Mutating a helical minibinder against Acetobacter SdhE

The target is the FAD assembly factor SdhE from Acetobacter: MQDNFTASSPSSSSSASGVAEDNLAARRRRLKFRANHRGTFETDILIGGFVEANADTMTAEELTDMENILEMPDPELTDWLFGRLPLPEEKATPMLRRMVEDSRIRRGG

The starting binder is a 67-residue miniprotein: PPPPPGSRRYRRYRKRELRDALRRLEEFARILEEQVRRNDSPYLRNILRRFYRAIRKVRRELRELDQ

A model of the two together, with the target as the first chain:
Amino acid sequence: MQDNFTASSPSSSSSASGVAEDNLAARRRRLKFRANHRGTFETDILIGGFVEANADTMTAEELTDMENILEMPDPELTDWLFGRLPLPEEKATPMLRRMVEDSRIRRGG
Amino acid sequence: PPPPPGSRRYRRYRKRELRDALRRLEEFARILEEQVRRNDSPYLRNILRRFYRAIRKVRRELRELDQ
Repeated sequence: MQDNFTASSPSSSSSASGVAEDNLAARRRRLKFRANHRGTFETDILIGGFVEANADTMTAEELTDMENILEMPDPELTDWLFGRLPLPEEKATPMLRRMVEDSRIRRGG
Repeated sequence: PPPPPGSRRYRRYRKRELRDALRRLEEFARILEEQVRRNDSPYLRNILRRFYRAIRKVRRELRELDQ
């Protein structure tokens, strides 16, 4: 029974990197707030829903990517998320591709 | 520009804004219902539930403004 599933919480309680972890936690909380306060019901739900589901597992680089995505116009974001328009290659980042893939029906296979 | 809060013009403006939002919410919910049917997931179901909650809230606010 020693090969059981272990959560990461016991190793994260040490004081070795508490300040850096607090900074990431603050970034994640601010990101969730920004994503949930876009100004329309549909953008709060779509963008807020993705961030709520994913922010706690984003790396610092992924958080930066997502923070930049939140600067994009919401009408374009919603069109991509619902699959009304294809995601342009020149605007695609790794996080934006993931966001679009999670939110819409697979098209053409 | 929106009229001052509490005016009769603000009520008309707010009702129009909420009706427009309701039409968009209902459209997105129909699209999302189809997405859930084709590719069901707990994530998509949670998003759809949030759309239903928002629709209920907007309908309630419209009823309050009509009184």

Two binder helices cover a helical stretch of the target from Phe41 to Ala53, along with its Phe82, Arg84, Asp102 and a loop bearing Arg104 and Ile105. The site mixes nonpolar and charged side chains. Every structure and outcome here is a prediction, with no measured affinity behind it. Each mutant is compared with the template, the best design so far.

The starting binder receives I31L and E34I, and the predicted outcome for binding is essentially no change. Binder Ile31 rests against target Phe82, while leucine only grazes Phe82 and Arg107. Position 34 loses a faint contact with target Ile105. This part of the first helix seems to tolerate some loosening. The template stays.

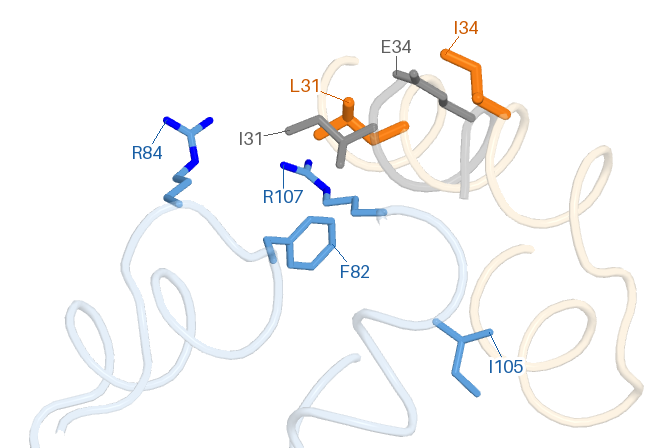
I31L and E34I near target Phe82, Arg84, Ile105 and Arg107, with old side chains gray, new ones orange and target residues blue. Throughout, dashed lines are the polar contacts of just the one model drawn; the text goes by what most predictions agree on, which may be fewer bonds.

The modelled grip of the L25H/I47L mutant loosens sharply. In the template, binder Leu25 meets target Phe41, and Ile47 lies over target Ile45 and Gly49. The mutant cannot be placed reliably and is dropped. A polar histidine may suit the phenyl ring poorly, or leucine's different branching may fit badly over the glycine.

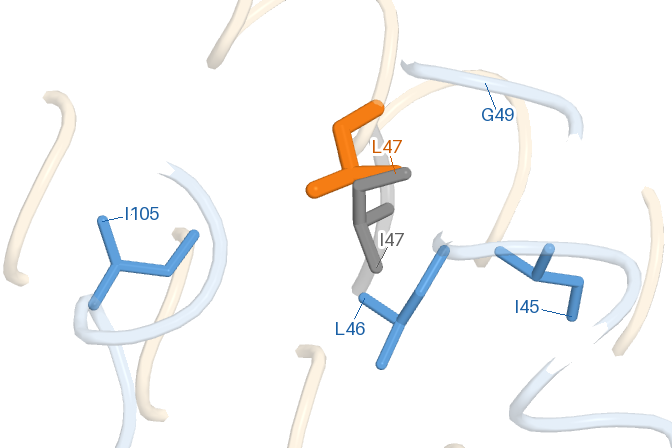
I47L beside target Ile45, Leu46, Gly49 and Ile105.

Y43W with I47N is predicted to destabilize the complex severely. Binder Tyr43 normally sits against target Phe50, Ala53 and Asp102, close to where Ile47 covers Gly49, but no dependable binding mode emerges for the mutant. Tryptophan could be too bulky, and asparagine puts an amide on a largely nonpolar surface. Neither is kept.

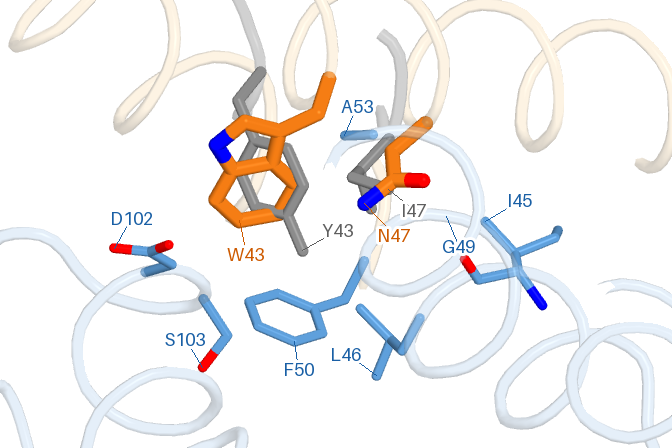
Y43W and I47N among target Ile45, Leu46, Gly49, Phe50, Ala53 and Asp102.

The R8P/N39T mutant's predicted engagement with the target intensifies. Neither position holds a steady contact before or after, so the contacts do not explain the gain. One is near the binder's N-terminus and the other ends its first helix, where an effect on the binder's own shape is possible. This mutant becomes the template.

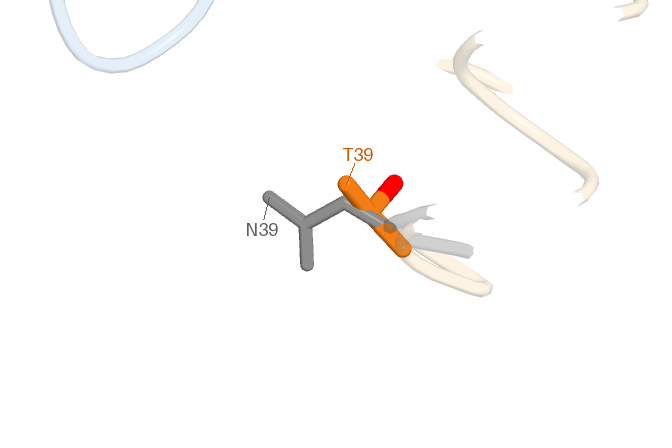
N39T, with no target residue close enough to be drawn.

The next mutations are I47M and F51N, and predicted binding declines steeply. In the template, binder Ile47 covers target Gly49, and Phe51, a turn along, leans on target Glu42 and Ile45. The mutant's position is uncertain. Replacing a broad ring with a small amide probably removes useful nonpolar surface, though the flexible methionine may contribute. The template stands.

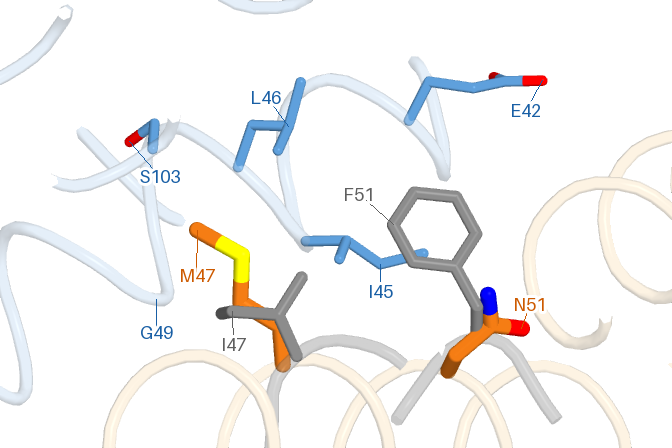
I47M and F51N facing target Glu42, Ile45, Leu46 and Gly49.

With R24K and F28V, the computed grip loosens considerably. Binder Lys24 still touches target Glu42 but lacks the salt bridge that arginine makes. Val28 keeps phenylalanine's contact with target Phe82 and loses the one with Glu42. Both mutations weaken the hold on the same glutamate, a plausible cause of the loss. Both are discarded.

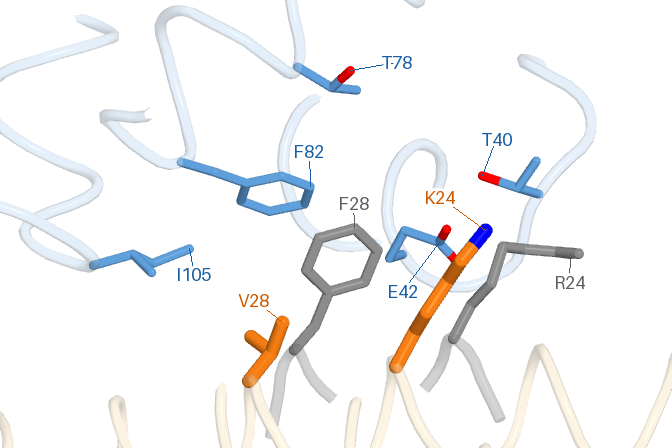
R24K and F28V around target Thr40, Glu42, Phe82 and Ile105.

L32F with V58A greatly destabilizes the modelled complex. Binder Leu32 touches target Phe82, whereas the larger phenylalanine meets Leu46 and Ile105 instead. At the other end of the site, shortening binder Val58 to alanine gives up a contact with target Phe41. Either the rearrangement or the uncovered ring could be costly, and the template is retained.

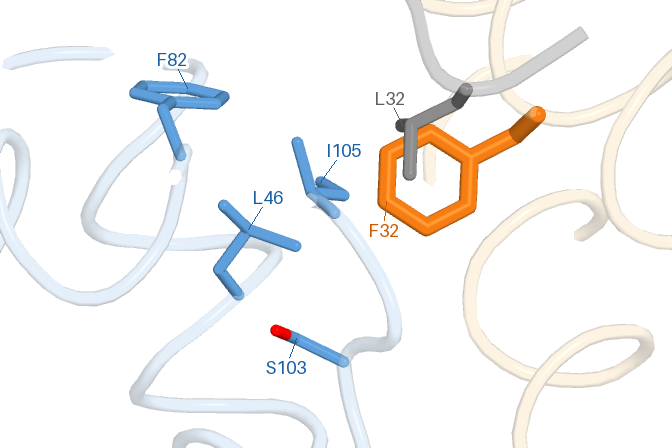
L32F among target Leu46, Phe82, Ser103 and Ile105.

The R38V/Y43L mutant's engagement is expected to fade markedly. Binder Arg38 only brushes target Arg107 and Gly108, and valine has no lasting contact. Leu43 still meets target Phe50 and Asp102, but cannot make tyrosine's hydrogen bond to the Phe50 backbone. Losing that bond and the aromatic ring looks the likelier cause. The mutant is set aside.

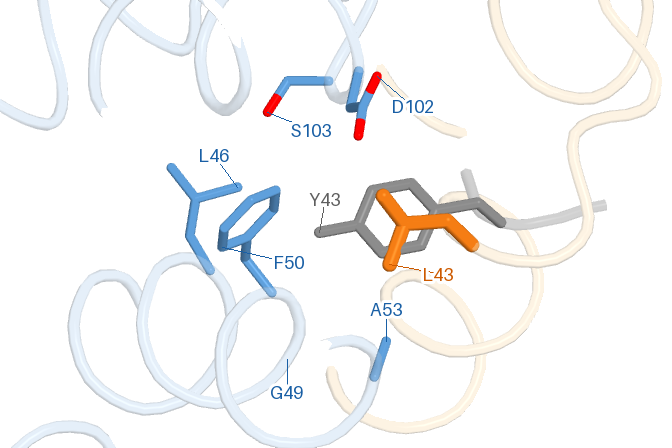
Y43L near target Gly49, Phe50, Ala53 and Asp102.

The binder next takes R38Q and R50Y, and the predicted result is a large decline. Gln38 gives up arginine's marginal contacts, and Tyr50 lies against target Ile45 just as Arg50 does. The contacts explain little here. The pair does remove two positive charges, which might matter against a site with several acidic residues. Neither carries forward.

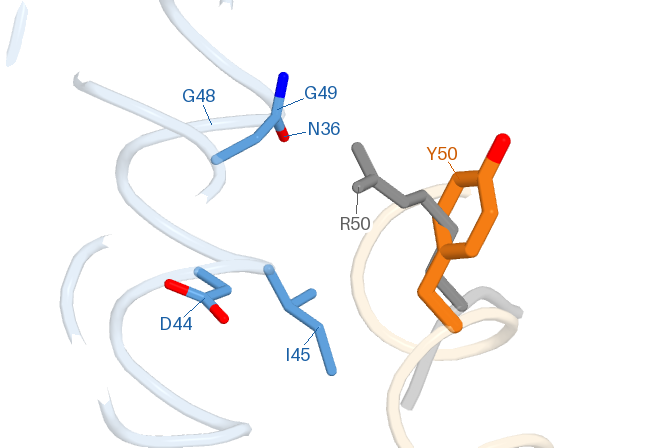
R50Y near target Asn36, Asp44, Ile45 and Gly49.

The E27D/L32E mutant's predicted grip is far looser. The template has a salt bridge from binder Glu27 to target Arg84, and Leu32 against target Phe82, while the mutant has no trustworthy placement. Aspartate may be too short for the bridge, and glutamate brings a charge to a nonpolar contact. The template remains.

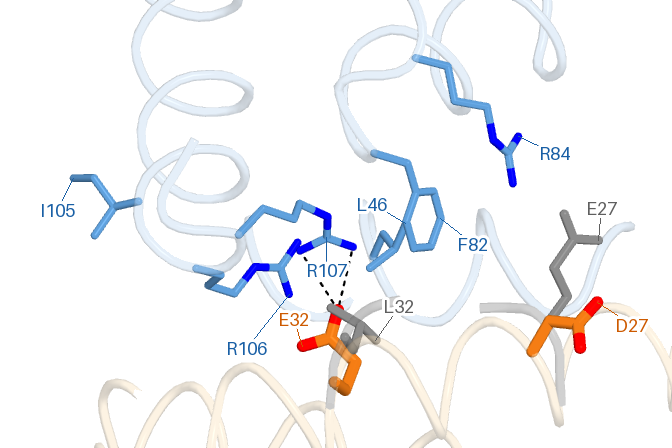
E27D and L32E near target Leu46, Phe82, Arg84 and Ile105.

L25M with E27D leaves the computed stability of the complex about the same. Binder Met25 keeps leucine's contact with target Phe41, though not with Glu42, and Asp27 loses the bridge to target Arg84. That bridge therefore appears dispensable, which points to L32E as the main problem in the previous mutant. With no gain, the template stays.

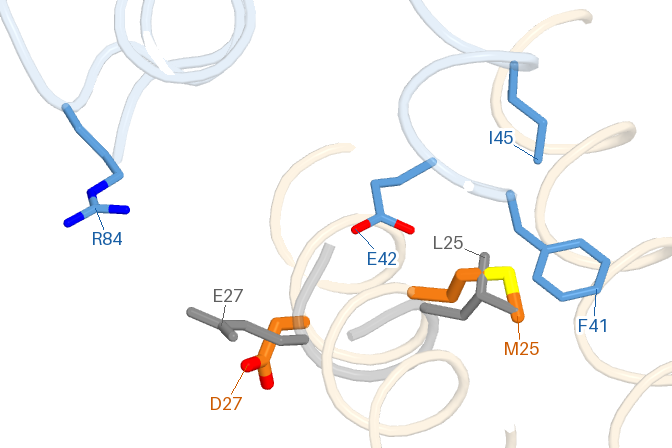
L25M and E27D near target Phe41, Glu42, Ile45 and Arg84.

For L32R with Q35F, predicted engagement fades drastically. Binder Leu32 and Gln35 touch target Phe82 and Ile105 respectively in the template, but the mutant finds no convincing position. Charges of both signs at position 32 have now accompanied large losses, suggesting a need for a nonpolar residue, although Phe35 could also crowd the target loop. Both are dropped.

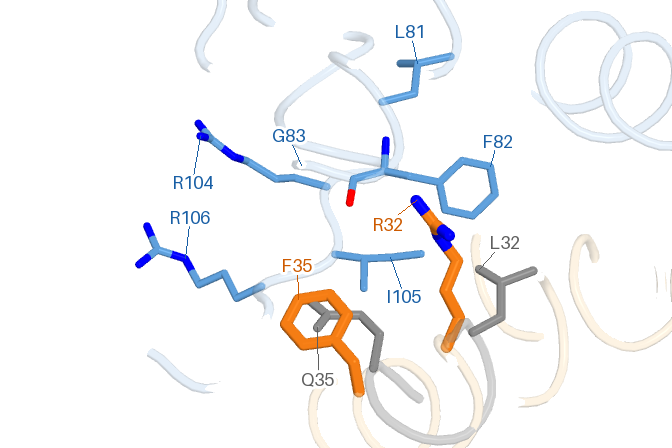
L32R and Q35F, laid onto the earlier design's pose, near target Phe82, Arg104, Ile105 and Arg106.

The mutations F28I and A54M are made, and predicted binding improves. Binder Ile28 keeps contact with both target Glu42 and Phe82, which valine did not manage, so the ring seems unnecessary if the side chain is long enough. Ala54 hardly reaches target Phe41 and Ile45, whereas methionine settles against both. Binder Leu18 also gains a contact with Phe41. Fuller coverage there may explain the gain, though the two mutations are not tested apart. This is the new template.

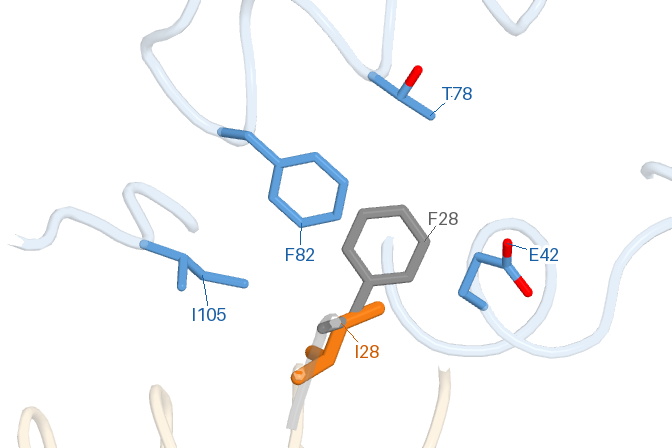
F28I among target Glu42, Thr78, Phe82 and Ile105.

The modelled grip of the L18A/L25R mutant loosens greatly. Both binder leucines flank target Phe41 in the template, and without them the complex cannot be modelled with confidence. Alanine probably falls short of the ring, while arginine brings charge to a position that has accepted leucine and methionine. The template is kept.

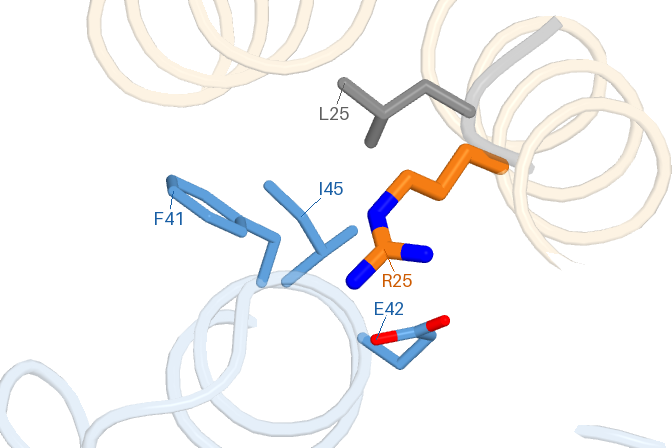
L25R facing target Phe41, Glu42 and Ile45.

R50K with M54Q is predicted to stabilize the complex. Binder Lys50 keeps the contact with target Ile45, and Gln54 touches target Phe41 and Ile45 as methionine does. Unchanged partners leave the gain unexplained. Both positions may be partly exposed, suiting a carbon chain that rests on the target and a polar tip that reaches water. The mutant becomes the template.

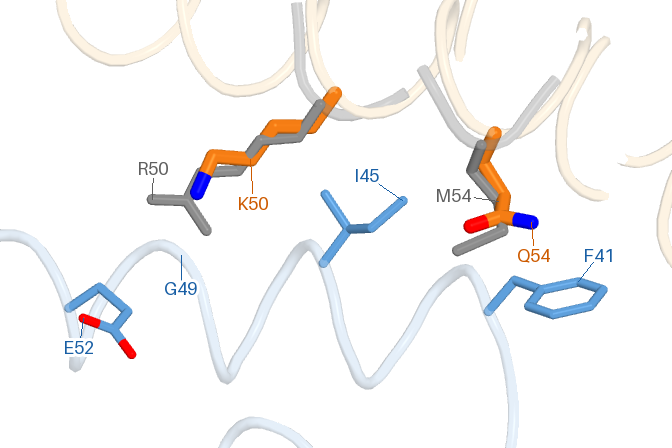
R50K and M54Q near target Phe41, Ile45, Gly49 and Glu52.

The R38Q/I47S mutant's computed engagement fades sharply. Binder Arg38 has no steady contact in this template, while Ile47 still covers target Gly49. The mutant's placement is unreliable. An earlier mutant containing R38Q could still be placed, so suspicion falls on serine, which is probably too small and polar to cover the glycine. Neither mutation is adopted.

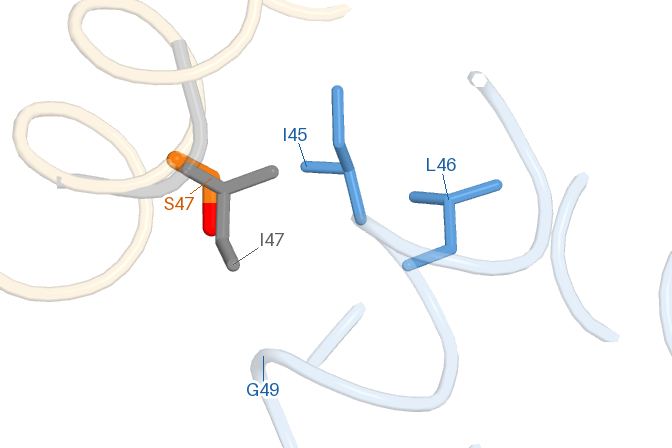
I47S, laid onto the earlier design's pose, beside target Ile45, Leu46 and Gly49.

L44R and Q54E are introduced, and predicted binding suffers a large decline. In the template, binder Leu44 meets target Ser103, and Gln54 meets target Phe41 and Ile45. No credible arrangement is found for the mutant. Each mutation puts a charge into a contact made by a neutral residue, and either could pay for being shielded from water. The template is unchanged.

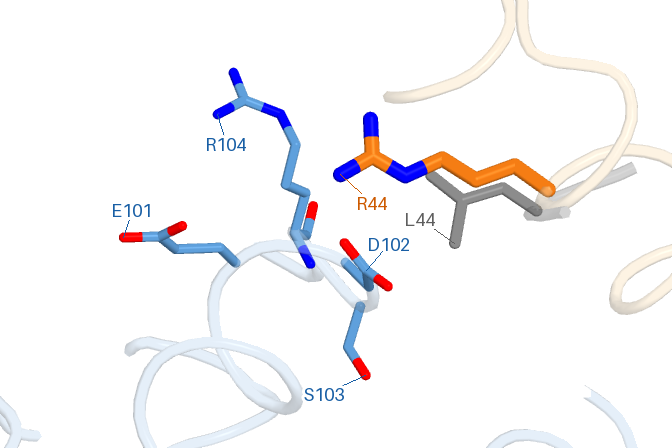
L44R, laid onto the earlier design's pose, near target Glu101, Asp102, Ser103 and Arg104.

The best design is the R50K/M54Q mutant, which differs from the start by R8P, F28I, N39T, R50K and A54Q. It is predicted to bind far better than the starting binder, with a confidently modelled interface.

Its sequence is: PPPPPGSPRYRRYRKRELRDALRRLEEIARILEEQVRRTDSPYLRNILRKFYRQIRKVRRELRELDQ

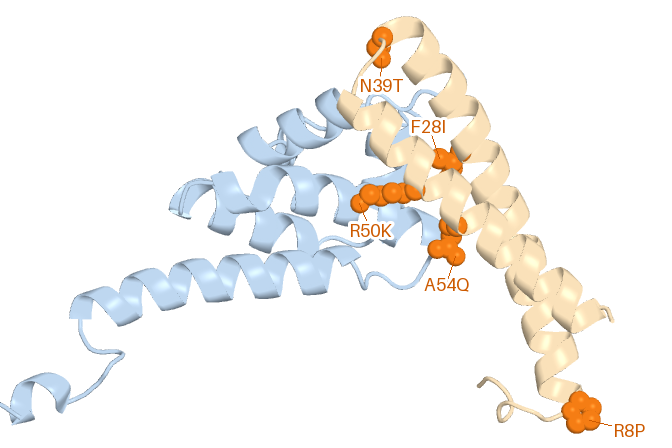
The final complex, with the target pale blue, the binder pale orange and the side chains that differ from the start as orange spheres.

The predictions favor a binder that surrounds target Phe41 with nonpolar side chains, here Leu18, Ala21, Leu25 and Val58. Binder position 54 does well with a long, uncharged residue that reaches both Phe41 and Ile45, with Lys50 alongside on Ile45. Target Glu42 appears to want a salt bridge from binder Arg24, supported by contacts from Ile28 and Phe51, whereas the bridge to target Arg84 seems optional.

Further along, the models favor isoleucine at binder position 47 over target Gly49, since every mutant replacing it, even with leucine, loses a reliable placement. They also favor binder Tyr43 against target Phe50, Ala53 and Asp102, Leu44 against Ser103, and a medium-sized nonpolar residue at position 32, near target Phe82 and Ile105.

The changes to avoid, as predicted, are charges at binder positions 25, 32, 44 and 54, small side chains at 18, 28, 51 and 58, and aromatic replacements at 32 and 50. Because every mutant carries two mutations, these preferences for individual positions remain inferences.